The target was the SEA domain of mouse transmembrane protease serine 11E: RTYNYYSTLSFTSDKLYSEFGREASKNFTEMSQRIETMVKHAFHKSPLRGQLVKAHIIKFSKEDDGVLAHMLLIFRIRSTEDPETVHKIIEYVLHEKLKYATGPPNVDPESVKIKKINK

The starting design was a 78-residue minibinder: MSLLERAEEFAESLKDEYDRIRIMVENPDRIYLFLRRGDDIMSFEITSEEDFEEILVALRAVYEAELEEEEEEEEEEQ

A model of the two together, with the target as the first chain:
Amino acid sequence: RTYNYYSTLSFTSDKLYSEFGREASKNFTEMSQRIETMVKHAFHKSPLRGQLVKAHIIKFSKEDDGVLAHMLLIFRIRSTEDPETVHKIIEYVLHEKLKYATGPPNVDPESVKIKKINK
Amino acid sequence: MSLLERAEEFAESLKDEYDRIRIMVENPDRIYLFLRRGDDIMSFEITSEEDFEEILVALRAVYEAELEEEEEEEEEEQ
């Protein structure tokens, strides 16, 4: 069974900050790929290894002092797993494991929000 | 019906809700959907029929999150 999550996180980027109001660009594509890879790597090193089906950046939005990434995350949940336990692991990985990511973008782990999407 | 024709029907069903909708086909047959409302541009890649439902779910989630933020701001002003 698959579960969908909506997540936001903040980071700083001078290149993206100067490009808001434009259609998707190379800088937007490159930053999307970096964040998606960062998230995939974090879950690969977690108890949910192999269960992240999709990580997709829906959009970036401008904030006063940074950029907010909006993400769709899709997980495959095993029939033997308790959904509430899996939800808590997802929250833990996003809040605690992203702070060990190296290199840009510099994600603010305190900014991470996550919500399970009901169909 | 082809995946592109399905994407065109999907976009038509949304046209009253967005200022601009674009479908982009890149060689080799990558389909992207772009939805604009004001200064917001959202993007989605379409690779299968399942993606259309995932897009609707994502759009609802963004809308609900934005609505919750507006309600919090209004409560703080009271």

At the starting site, the binder's third strand lay against target H56, I58 and K59. Its second helix covered target Y6 and I117 and paired acidic side chains with target K54, K59 and K115. All structures and binding effects described here were predicted by computation, not measured. Each variant was made from, and compared with, the best design so far, called the template.

## Variant 1

With Y32I+D39G+V62N, predicted binding went up slightly. In the binder's loop, D39 had lacked a steady contact, whereas the G39 backbone hydrogen-bonded to target Y17 and K62. On helix 2, V62N exchanged packing against target Y6 for packing and a hydrogen bond with K59. On strand 2, I32 newly grazed target S25.

The binder shifted, and its S43 lost backbone bonds to target H56 and I58, perhaps offsetting some of the gain. No substitution could be credited alone, and all three entered the template.

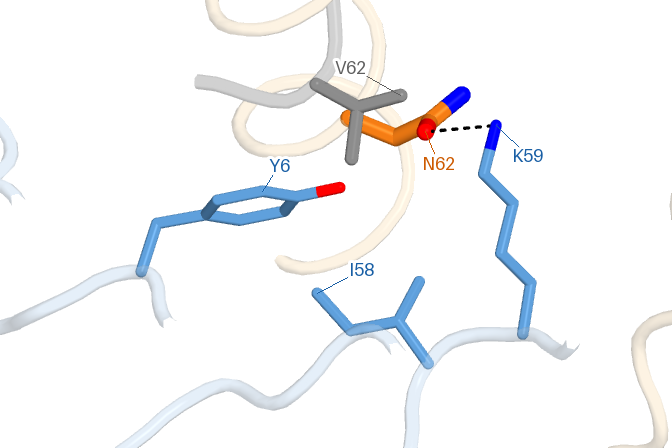
V62N near target Y6, I58 and K59, with the old side chain gray, the new one orange and target residues blue. Throughout, dashed lines are the polar contacts of just the one model drawn; some don't hold up in repeat predictions, and the text doesn't count them.

## Variant 2

For I41G+A65V, predicted affinity was similar to the template's. On strand 3, I41 had nestled among target L16, Y17, F28 and F60 and bonded to the F60 backbone; glycine only brushed target I58 and K59. On helix 2, valine kept alanine's contact with target Y6. The binder moved, and new salt bridges from its R20 and R22 to target E23 may have compensated for the lost packing. The template was retained.

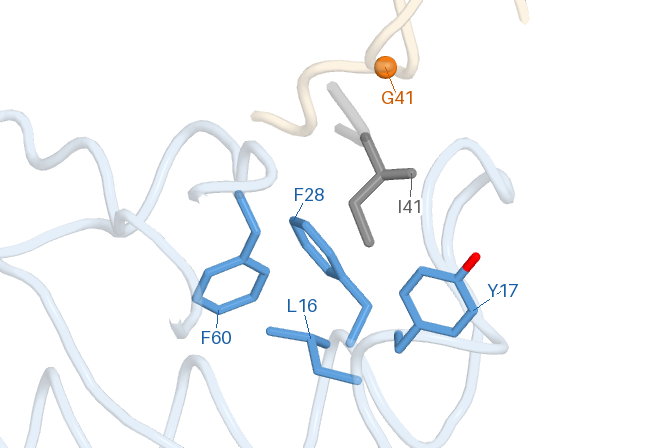
I41G with target L16, Y17, F28 and F60.

## Variant 3

The V25D+A58Y variant outperformed the template in modelled binding. On helix 2, A58 had reached only target I58. Tyrosine spanned target K54, H56, I58 and L72 and hydrogen-bonded to K54, plausibly because a broad ring with a polar tip suited this mixed surface. The loop substitution V25D removed a faint contact with target R22, and its effect was not isolated. Both were carried forward.

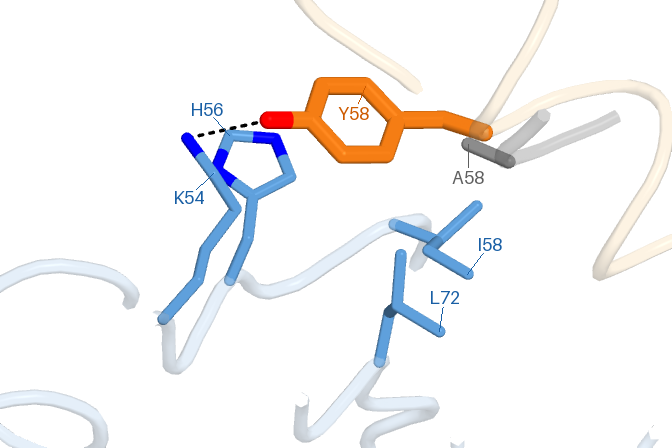
A58Y with target K54, H56, I58 and L72.

## Variant 4

After F34H+G39M+N62H, computed affinity was greatly reduced. On strand 2, F34 had rested against target A24 and S25, while histidine met F20 instead. M39 kept the bond to target Y17 and packed against it, but lost the backbone pairing with K62. H62 still bonded to target K59, without asparagine's packing there or its bond to Y6 in the template. These losses, together with a shift that broke contacts with target R22, probably contributed. The variant was discarded.

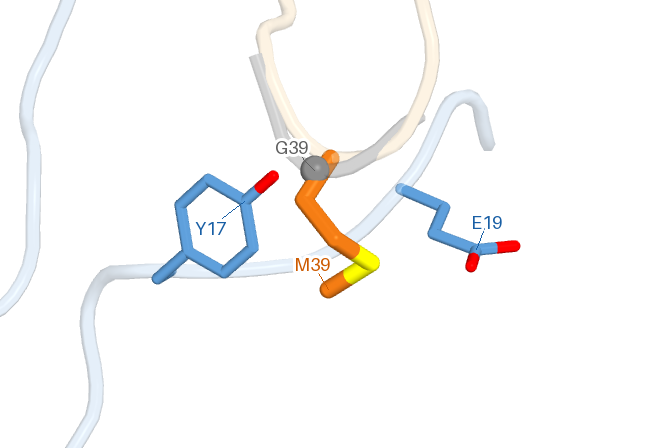
G39M with target Y17 and E19, the old binder overlaid on the new pose.

## Variant 5

E64N+A65S was expected to weaken the complex severely and was not kept. On helix 2, E64 had only skimmed target N118, and A65 had sat against target Y6. The variant could not be placed reliably, leaving its contacts unknown. Polar serine may have suited the aromatic ring poorly, since nonpolar valine had been tolerated in variant 2, but the lost charge could also have mattered.

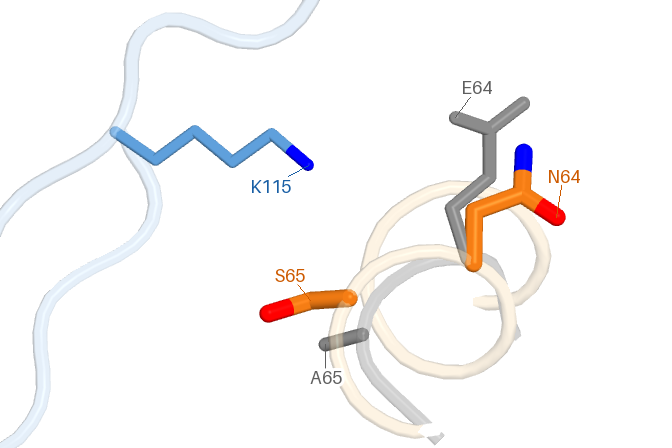
E64N+A65S with target K115, the old binder overlaid on the new pose.

## Variant 6

With R22G+G39D+Y58I, predicted binding went down sharply. Isoleucine still touched target H56 and I58 but lost tyrosine's contacts with L72 and K54, including the hydrogen bond. D39 preserved glycine's backbone bonds, and R22G on binder strand 1 removed only a marginal contact with the target's own R22. Loss of the tyrosine was therefore the likeliest cause. The template stood.

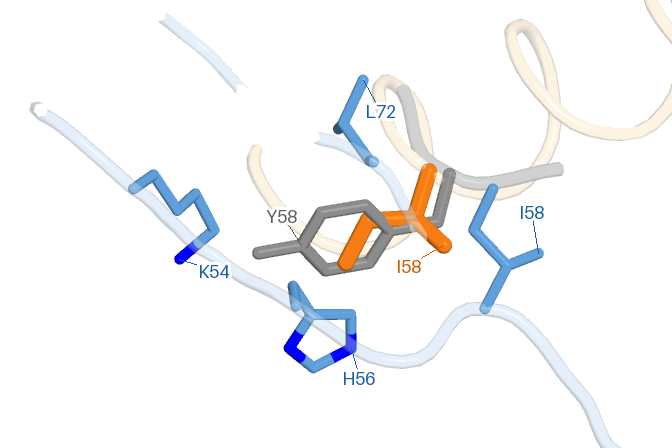
Y58I with target K54, H56, I58 and L72.

## Variant 7

For E54D+V57D+N62Y, modelled affinity was far lower than the template's. Along helix 2, E54 had formed a salt bridge with target K54, V57 had grazed target L72, and N62 had bonded to target Y6 and K59. No dependable arrangement emerged for the variant, which was dropped. A shorter acid, a charge beside leucine and a bulky ring were all possible liabilities.

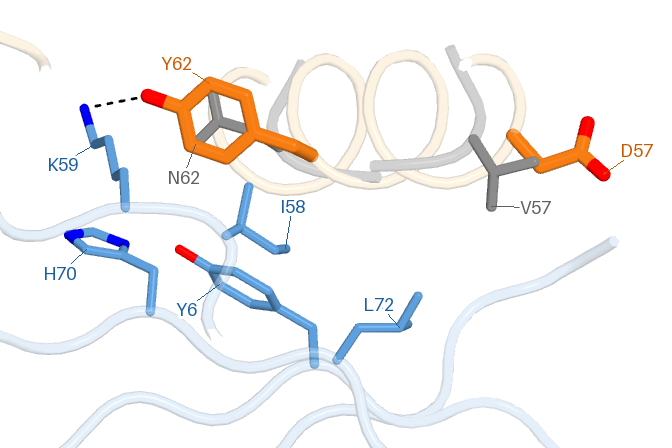
V57D+N62Y with target Y6, I58, K59, H70 and L72.

## Variant 8

The I41F+M42W variant was predicted to underperform the template by a wide margin. On strand 3, I41 had occupied the hydrophobic patch around target F28 and F60, while M42 had lain against target I58 and K59. The aromatic replacements may have crowded the paired backbones, although the new complex was too uncertain to show this. Neither was kept.

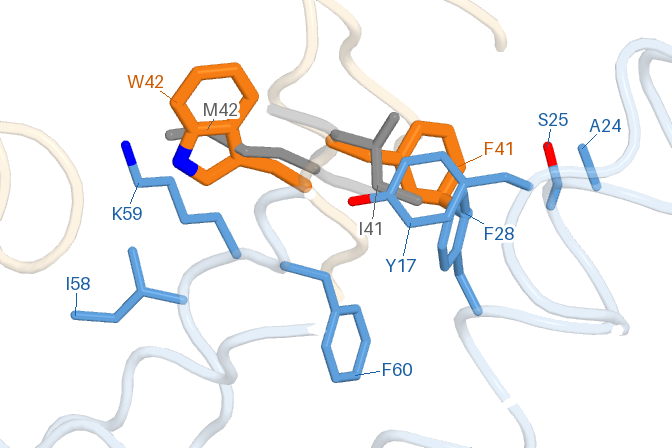
I41F+M42W with target Y17, A24, S25, F28, I58, K59 and F60.

## Variant 9

After M24E+F34H+N62V, predicted affinity was reduced. On strand 1, M24E traded packing against target R22 and S25 for a hydrogen bond to S25. H34 touched target F20 and S25 but left A24. V62 packed against target Y6, I58 and K59 without asparagine's hydrogen bonds. A new salt bridge from binder E69 to target K115 apparently could not repay these losses, and the template remained.

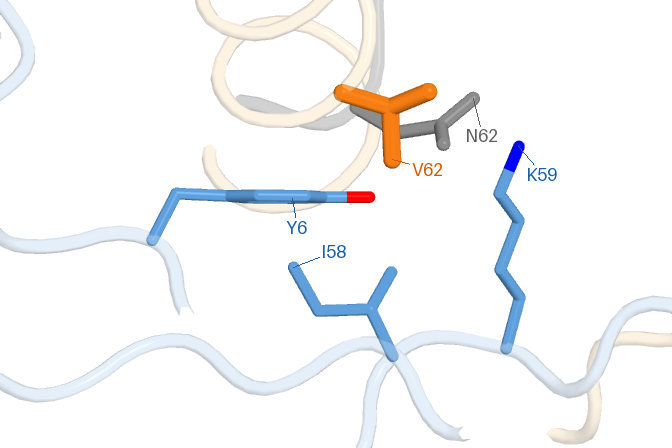
N62V with target Y6, I58 and K59.

## Variant 10

S43N+E74G was expected to strengthen the complex. On strand 3, asparagine kept serine's hydrogen bond to target S25 and its contact with F28, while adding packing against S25. Binder F34 also reached target F28, although binder Y58 lost its packing against target K54. Position 74 on helix 2 had no steady contact before or after, so a closer fit around N43 seemed the likelier explanation. Both substitutions joined the template.

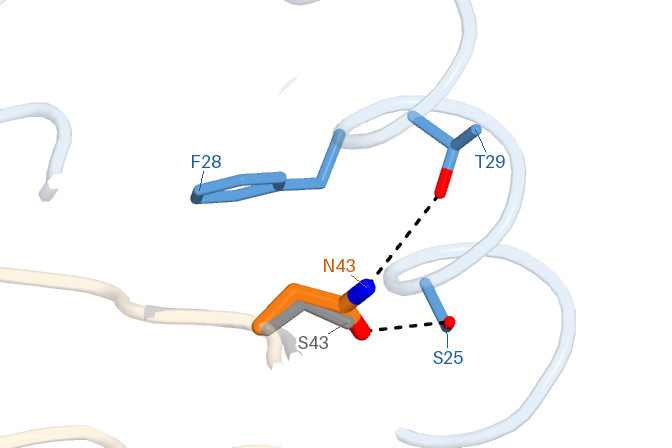
S43N with target S25, F28 and T29.

## Variant 11

With Y58L+N62Q, computed binding fell steeply. Leucine touched only target H56, giving up I58, L72 and the hydrogen bond to K54. Glutamine reproduced asparagine's contacts with target K59, which again pointed to the missing tyrosine. Binder R20, R22 and F34 also lost their hold on target F20. The template was unchanged.

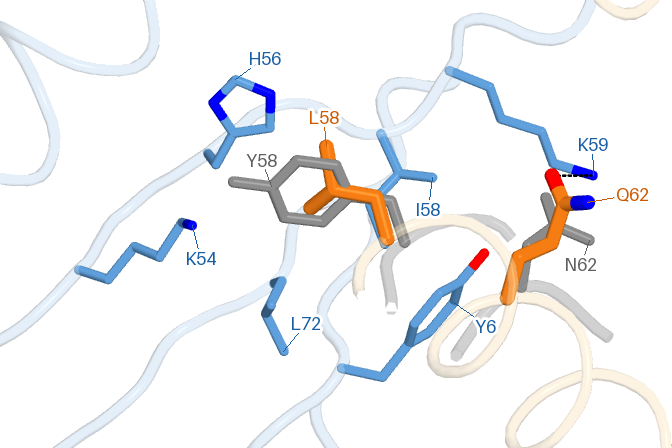
Y58L+N62Q with target Y6, K54, H56, I58, K59 and L72.

## Variant 12

For R20G+R37Q+M42I, predicted affinity was far below the template's. On strand 1, R20 had leaned against target F20; binder R37 had stood near target K59, and binder M42 had packed against that lysine. The variant had no trustworthy placement and was set aside. Any relief of charge repulsion by R37Q may have been outweighed by lost packing or a strand loosened by glycine.

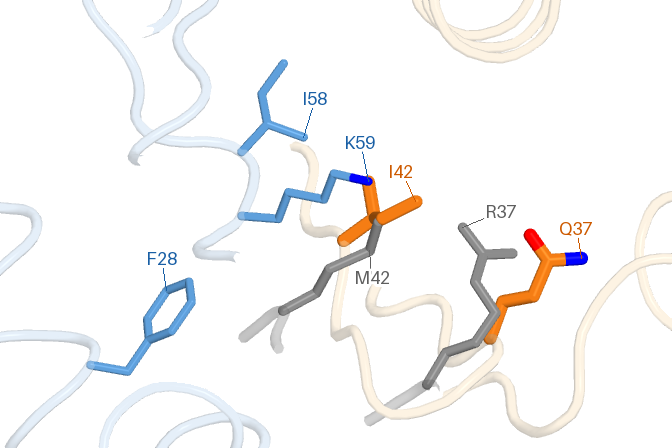
R37Q+M42I with target F28, I58 and K59.

## Variant 13

The M24L+I41F variant greatly underperformed the template in modelled binding and was not adopted. Binder M24 had covered target G21 and R22, and binder I41 had filled its hydrophobic patch. The new contacts could not be established. The parallel with variant 8 suggested that phenylalanine fitted poorly at position 41, though it was never tested alone.

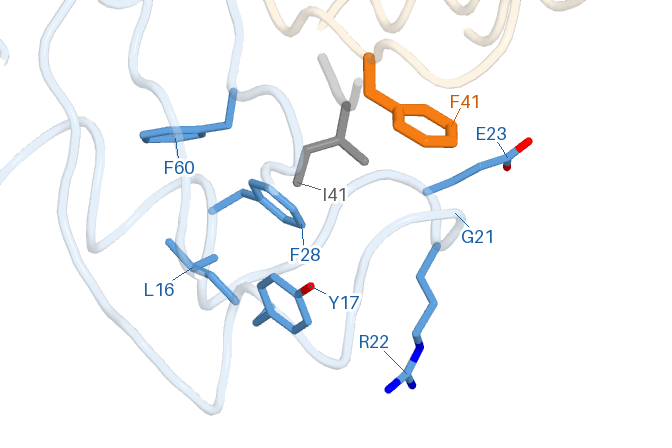
I41F with target L16, Y17, G21, R22, E23, F28 and F60.

## Variant 14

After R20L+A61I+A65W, computed affinity was severely reduced. Binder R20 had contacted target F20. On helix 2, A61 had lightly touched target Y6, I58 and I117, and A65 had rested on target Y6. Larger side chains might have pushed the helix away, but no reliable complex was available to support that inference. The template was retained.

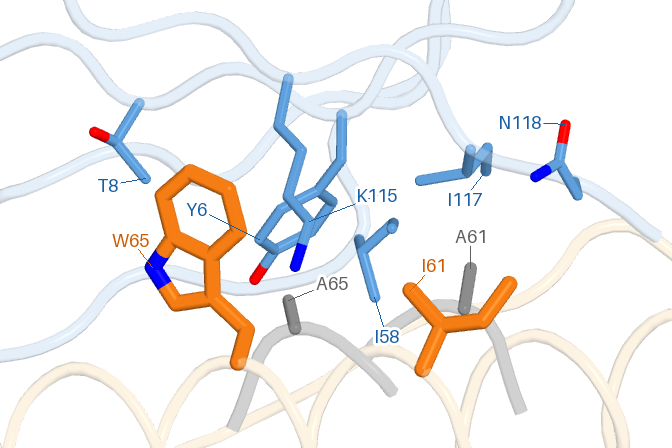
A61I+A65W with target Y6, T8, I58, K115, I117 and N118.

## Variant 15

R20K+M24W+N43I was expected to weaken the complex greatly. Binder R20 and M24 had lain along target F20, G21 and R22, while binder N43 had engaged target S25 and F28. Isoleucine could not supply the side-chain hydrogen bond that both serine and asparagine had made, and tryptophan added bulk. With the variant's placement unresolved, these explanations remained tentative. It was not kept.

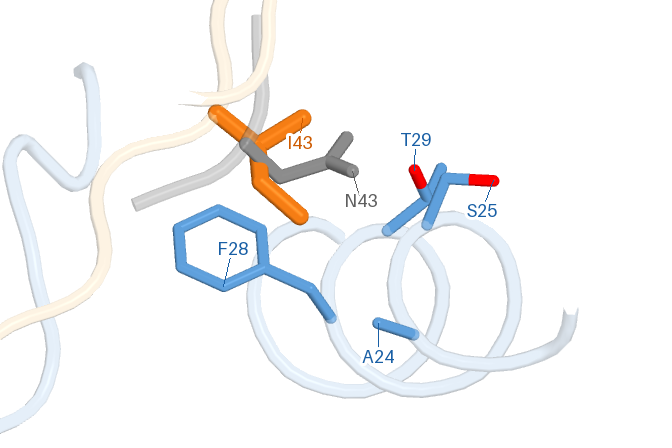
N43I with target A24, S25, F28 and T29.

## What the predictions favored

Variant 10 was the best design, with a confidently modelled interface and far better predicted binding than the start. It carried V25D+Y32I+D39G+S43N+A58Y+V62N+E74G.

Its sequence was: MSLLERAEEFAESLKDEYDRIRIMDENPDRIILFLRRGGDIMNFEITSEEDFEEILVYLRANYEAELEEEEEEGEEEQ

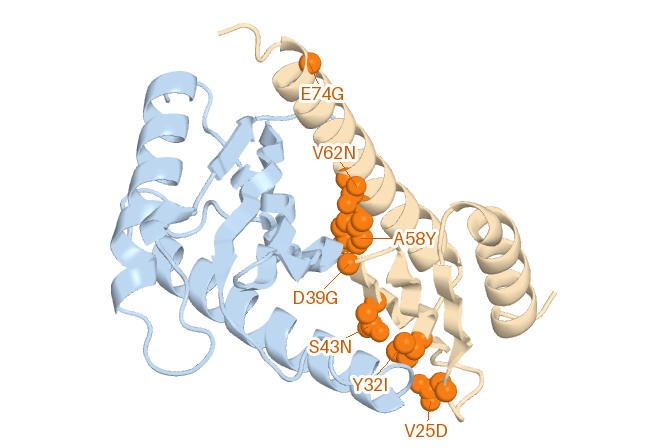
The final complex, with the target pale blue, the binder pale orange and side chains that differ from the start as orange spheres.

The predictions favored a binder whose backbone paired with target K62 and F60 at positions 39 and 41. Isoleucine at 41 suited the hydrophobic patch, while phenylalanine at 34 and a hydrogen-bonding asparagine at 43 fitted target S25 and F28. Long side chains at binder 20, 22 and 24 covered the stretch around target F20.

On helix 2, they favored tyrosine at 58 to span target K54, H56, I58 and L72, asparagine at 62 to bond with target K59, and a small nonpolar residue at 65 against target Y6. Acidic binder residues at 40, 54, 66, 68 and 72 complemented the target's lysines.

Because substitutions always came in groups, the choices to avoid were inferred: aliphatic replacements for binder Y58, histidine at 34, serine at 65, removal of R20, and added bulk at 41, 42, 61 or, beyond valine, 65.